User: This nanobody is designed against an SH3 domain-containing protein from Kutzneria sp. How does it sit?

Target: MGLAALAAVGFALPAAAAPTANQGVFTADGVKIRTCAATTCTGKGSGYKGQSVTVYCYKYGTAPGPGFNEVWFSVRDNATGVSGFAHSGGPDQRYFTGTAGVPQC

Starting nanobody: QVQLVESGGRLVQTGGSLRLSCAASGDTSSITLMGWFRQAPGKEREFVAAINLLSGRTYYADSVAGRFTISRDNAKNTVALQMNSLKPEDTAIYYCAALARVLSVGFPVYWGQGTQVTVSS

Advisor: Every structure and outcome here is computed by comparing predicted interfaces, not measured. Numbering is sequential along each chain.

The binder's L33, F37, F47, A50, A97 and V109 surround target F68, and its W111 meets target P91. Binder N52 and Y59 hydrogen-bond to target E70, while binder R45 forms a salt bridge with target D92. CDR3 reaches target Y58, V71, F73 and G101.

User: What happens with L99M and F107D in CDR3?

Advisor: The design ranks far worse than the start, with no reliable pose. Binder L99 originally touches target N69, and binder F107 lies against target Y58, V71 and F73. A charged aspartate probably suits that hydrophobic patch poorly, though the replacements are not separated.

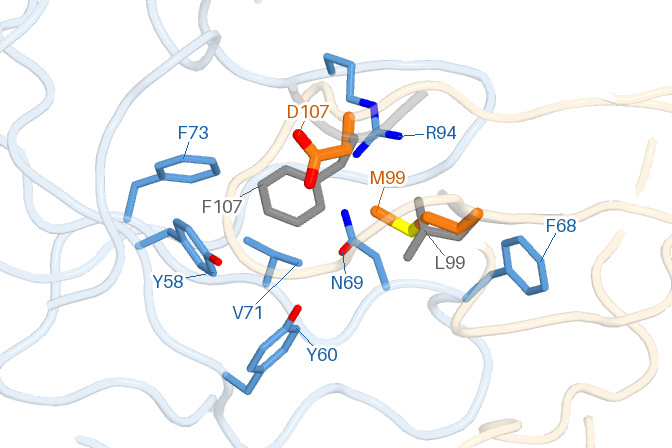
L99M and F107D on the earlier pose near target Y58, N69, V71 and F73, with old side chains gray, new ones orange and target residues blue. Each close-up shows one of several predicted models, with close polar atoms joined by dashes; only those that persist from model to model count as bonds in the text.

User: And G106I with P108Q, also in CDR3?

Advisor: Predicted binding is much weaker, and the pose becomes uncertain. Binder G106 only grazes target T99 and A100, and binder P108 grazes target R94. Glycine and proline may matter more for shaping the loop.

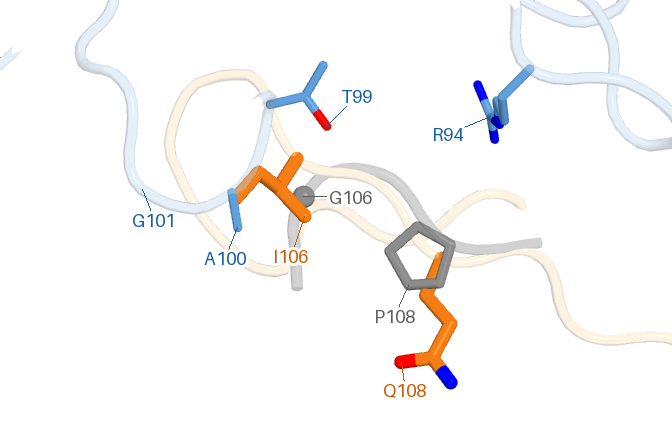
G106I and P108Q on the earlier pose, near target R94, T99 and A100.

User: What about L33V in CDR1 with L99F?

Advisor: This pair is predicted to bind far more weakly, without a dependable pose. The original leucines rest on target F68 and N69, respectively. Valine may fall short, or phenylalanine may crowd the loop.

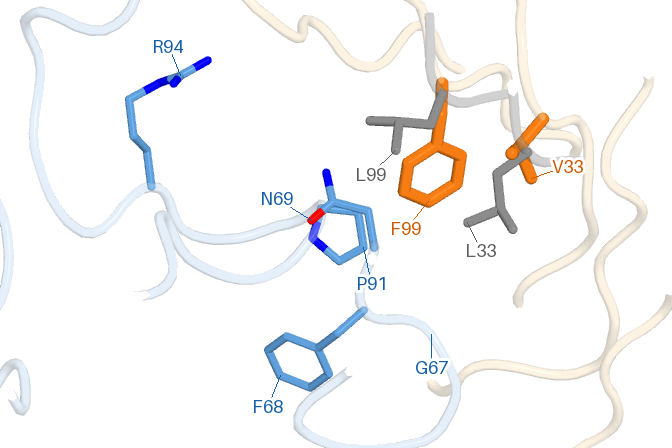
L33V and L99F beside target F68 and N69.

User: How do G35R in CDR1 and L103T in CDR3 fare?

Advisor: They rank much worse, leaving the placement unresolved. Binder G35 sits at the edge of target F68, where arginine may not fit. Binder L103 lies against target G101 and shares a backbone hydrogen bond with it, so either replacement could be responsible.

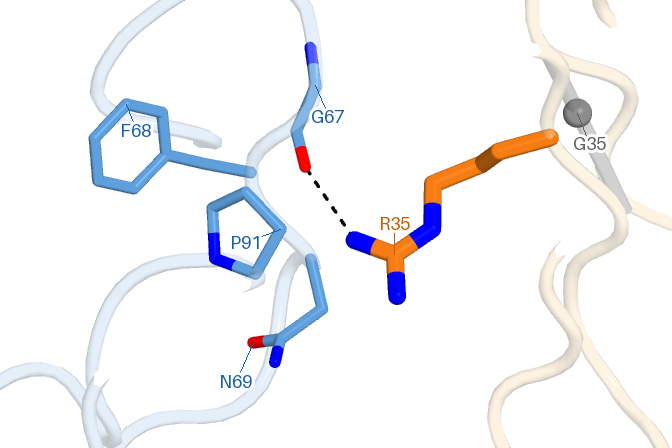
G35R near target F68 and P91.

User: What does L33Q do alone?

Advisor: Predicted binding is stronger, making this the current lead. Leucine packs against target F68, whereas glutamine lies along target E70 and hydrogen-bonds to its backbone. Binder Y59 also gains contact with target G67. A better fit along this loop may explain the gain.

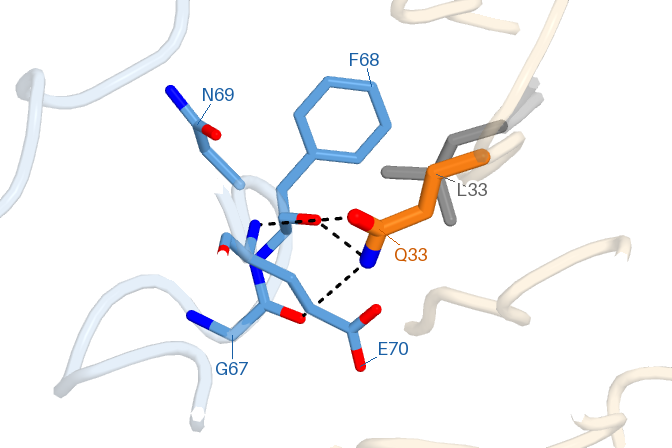
L33Q beside target F68 and E70.

User: What if T32V in CDR1 and L54I in CDR2 are added?

Advisor: The design ranks better and becomes the current lead. Threonine only brushes target Y60, while valine, with a methyl in place of the hydroxyl, packs against the ring. Neither residue at binder position 54 makes steady contact in this comparison. Valine offers the visible explanation, but its effect is not isolated.

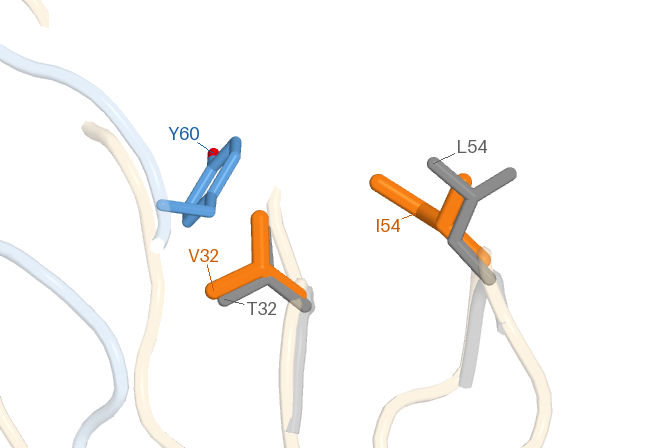
T32V and L54I with target Y60.

User: And Y59N in CDR2 with A97I in CDR3?

Advisor: Together they are predicted to boost binding, and both carry forward in the current lead. Asparagine keeps tyrosine's hydrogen bond to target E70 but gives up its packing on target A63, G67 and E70. Isoleucine reaches target P91 as well as F68, plausibly filling space that alanine leaves.

Nearby, binder Q33 shifts a backbone hydrogen bond from target N69 to F68. Binder L99 leaves target N69, and binder V109 leaves target F68.

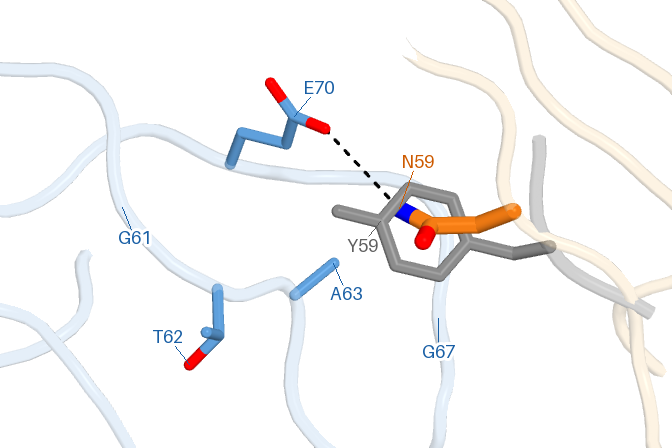
Y59N near target A63, G67 and E70.

User: How does F107W compare?

Advisor: Predicted binding is about the same, so the current lead keeps phenylalanine. Both rings cover target Y58, V71 and F73, and the backbone hydrogen bond to target R94 persists, though binder L103 loses its packing on target G101. The patch seems to accept either aromatic.

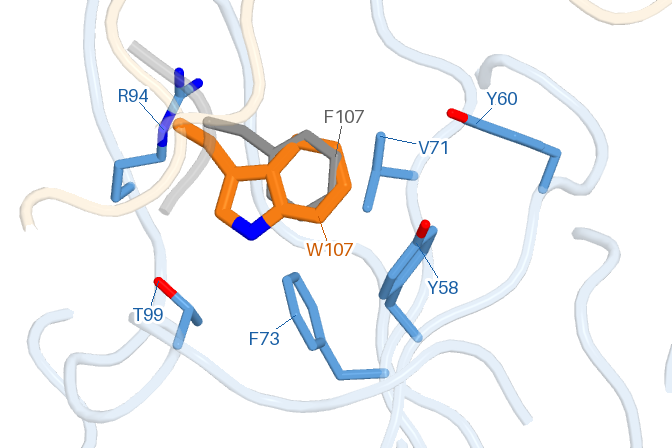
F107W among target Y58, V71, F73 and R94.

User: What about R57P in CDR2?

Advisor: It is predicted to bind worse. In the current lead, binder R57 forms a salt bridge with target E70, while proline makes no lasting contact. Losing that charge pair is the likely cost, although proline also constrains the backbone.

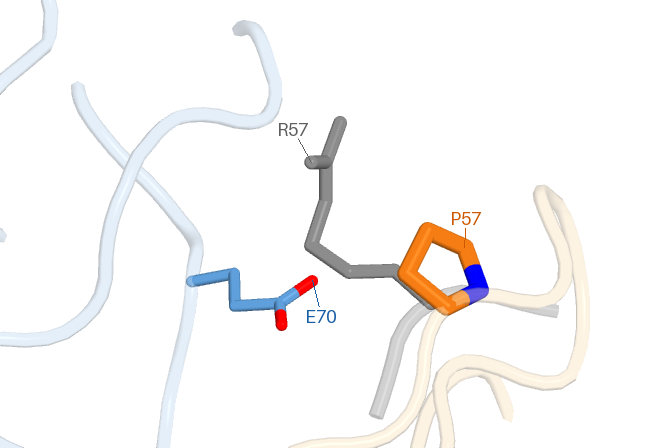
R57P beside target E70.

User: And G106S?

Advisor: It ranks far worse, and no reliable pose emerges. Glycine's slight contact with target T99 and A100 hardly explains this. Since even serine fares badly, the loop may need glycine's backbone freedom or lack of bulk.

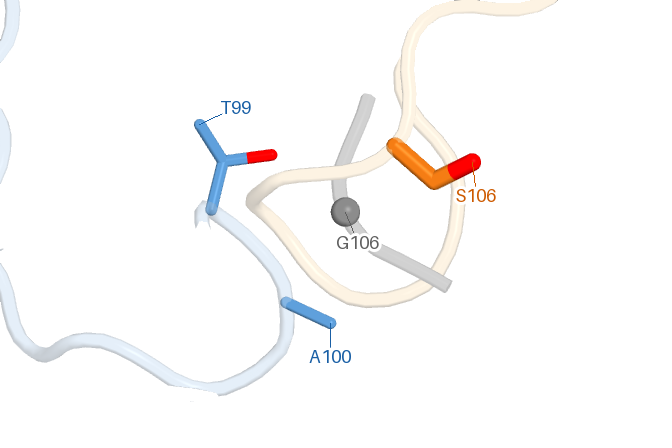
G106S near target T99 and A100.

User: What does V32F do?

Advisor: It is predicted to diminish binding sharply. Valine only skims target Y60 in the current lead, whereas phenylalanine packs on target Y60 and V71. However, binder Q33's hydrogen bond returns from target F68 to N69, and binder L99 touches N69 again. The ring may be nudging the interface out of position.

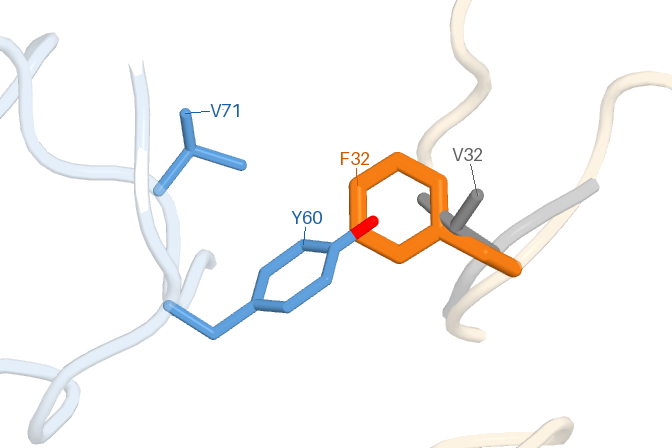
V32F with target Y60 and V71.

User: How about R57N with I97E?

Advisor: Predicted binding is far weaker. Asparagine loses the salt bridge to target E70. Glutamate gives up isoleucine's packing on target F68 and scarcely reaches P91, and binder Q33 loses its hydrogen bonds to the target backbone. Both the missing charge pair and an acid in a hydrophobic spot could contribute.

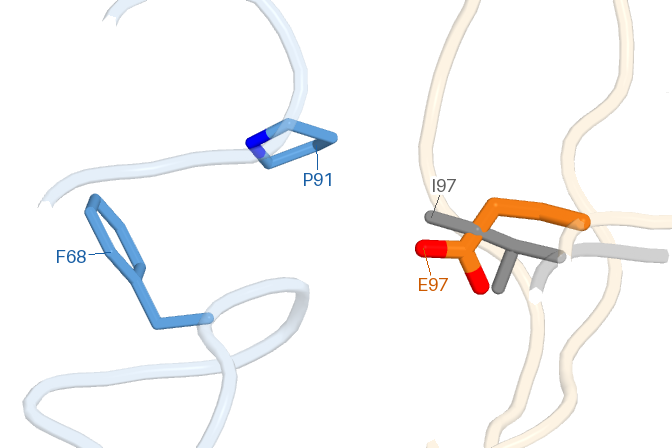
I97E near target F68 and P91.

User: And Q33I?

Advisor: It ranks about level with the current lead, so glutamine stays. Isoleucine still packs on target F68 and E70 but cannot make glutamine's hydrogen bonds to their backbone. Those bonds therefore seem dispensable when the side chain fits both residues.

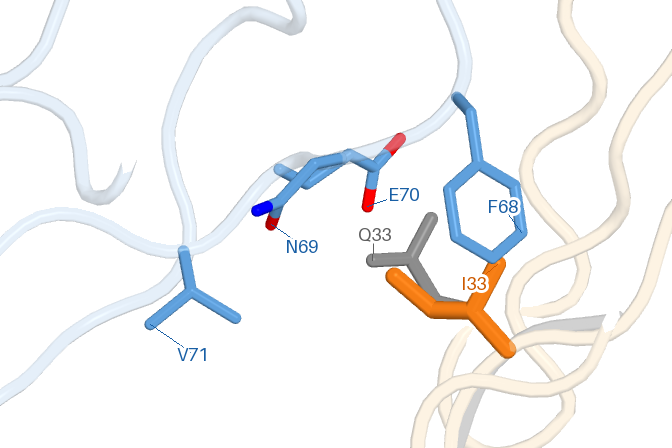
Q33I beside target F68 and E70.

User: What happens with N52W in CDR2 and L103K?

Advisor: The design is predicted to bind much more weakly. Tryptophan trades asparagine's hydrogen bond to target E70 for packing on target Y60 and E70. Lysine retains the backbone bond to target G101 but loses leucine's packing there. Binder Q33 again shifts toward target N69, suggesting a disturbed fit that either replacement could cause.

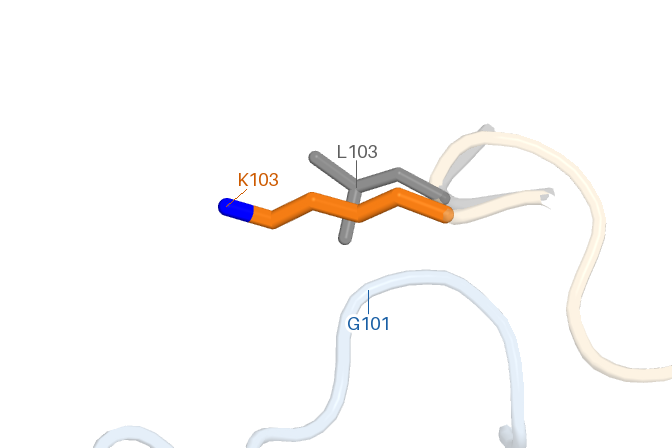
L103K beside target G101.

User: What about V32Y with R101K in CDR3?

Advisor: This ranks far worse. Tyrosine reaches further than valine, packing on target Y60 and V71 and hydrogen-bonding to target N69, with the same shift of binder Q33 seen for V32F. Lysine keeps contact with target Y58 but loses arginine's hydrogen bond to the backbone of target V102. The aromatic may be enough to explain the drop, so lysine's share is unclear.

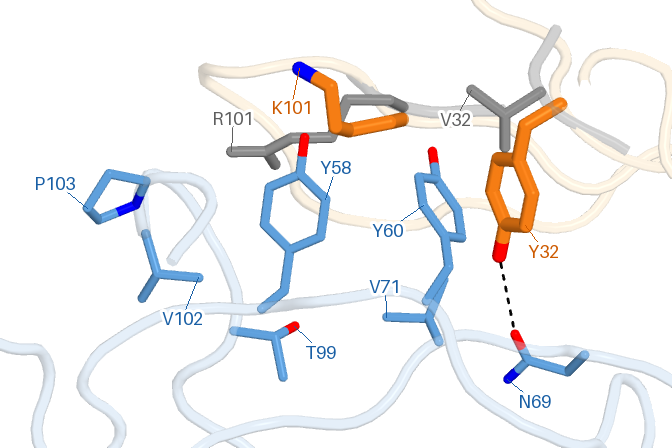
V32Y and R101K among target Y58, Y60, N69, V71 and V102.

User: And G35R with V109F in CDR3?

Advisor: Predicted binding is much weaker, with no trustworthy pose. Binder G35 borders target F68, and binder V109 rests on target P91. Both replacements add bulk to an apparently snug region, though neither is tested alone.

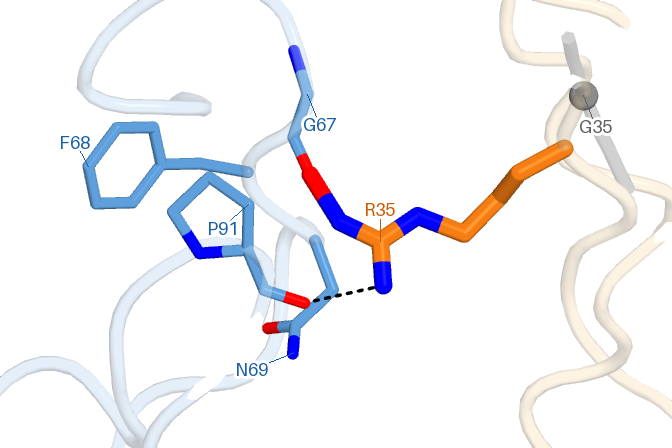
G35R near target F68 and P91.

User: How does V32M fare?

Advisor: Predicted binding is essentially unchanged, and valine stays. Methionine extends valine's light touch into packing on target Y58 and Y60, while binder F107 gains target T99. A flexible chain seems to fit where rigid rings do not, without a net benefit.

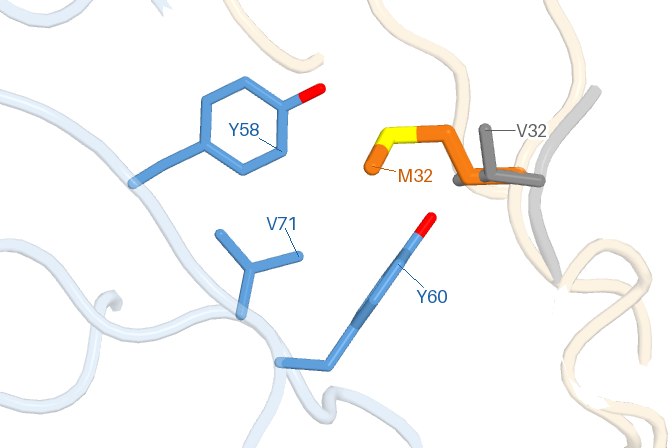
V32M with target Y58 and Y60.

User: What about N52V with A98R in CDR3?

Advisor: They are predicted to bind far worse, and the pose is uncertain. Valine cannot supply asparagine's hydrogen bond to target E70. Binder A98 just brushes target F68, and a long, charged arginine there may disrupt the base of CDR3.

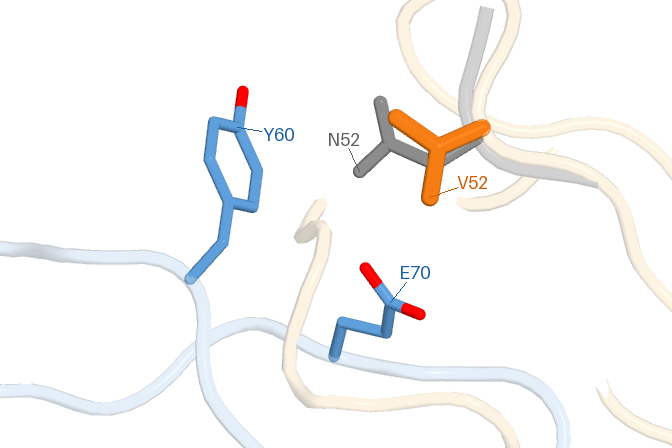
N52V on the earlier pose, near target Y60 and E70.

User: And I54V with L99I?

Advisor: The design ranks much worse. Binder I54 packs on target Y60 in the current lead, and valine does too. Isoleucine at binder position 99 keeps leucine's contact with target F68 and adds N69. These contacts do not explain so large a drop.

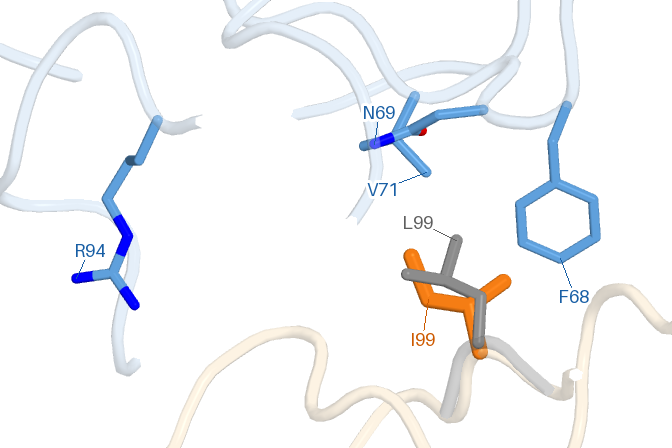
L99I near target F68 and N69.

User: Which design is best overall?

Advisor: The current lead, carrying T32V, L33Q, L54I, Y59N and A97I, ranks far better than the start and has a confidently predicted interface.

Its sequence: QVQLVESGGRLVQTGGSLRLSCAASGDTSSIVQMGWFRQAPGKEREFVAAINLISGRTNYADSVAGRFTISRDNAKNTVALQMNSLKPEDTAIYYCIALARVLSVGFPVYWGQGTQVTVSS

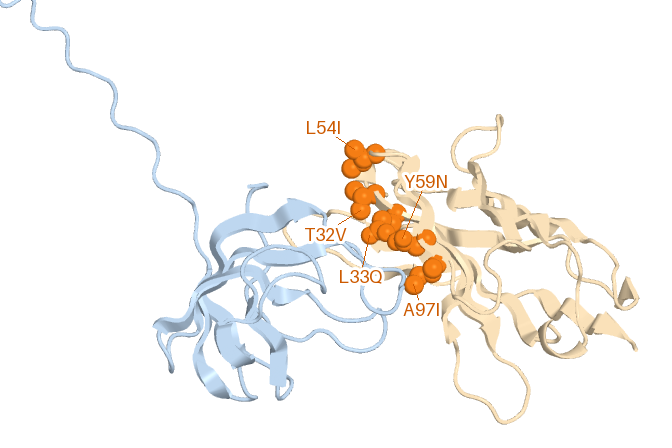
The whole final complex, with the target pale blue, the binder pale orange and side chains that differ from the start as orange spheres.

User: What does this target want from a binder?

Advisor: The predictions favor a close hydrophobic fit around target F68 and P91, supplied by binder F37, F47, A50, I97, L99, V109 and W111. Binder position 33 suits glutamine or isoleucine lying along target F68 and E70. Polar partners meet the target's acids: binder N52, R57 and N59 at E70, and binder R45 at D92. Target Y58, V71 and F73 accept phenylalanine or tryptophan at binder position 107, with binder R101 and L103 holding the neighboring surface.

Near target Y60, the predictions favor valine or methionine at binder position 32 over an aromatic ring. They disfavor replacing binder G106 or removing R57's salt bridge. Less certainly, because the replacements come in pairs, they argue against bulk at binder positions 35 and 98, acids at 97 and 107, and changes to N52 or L99.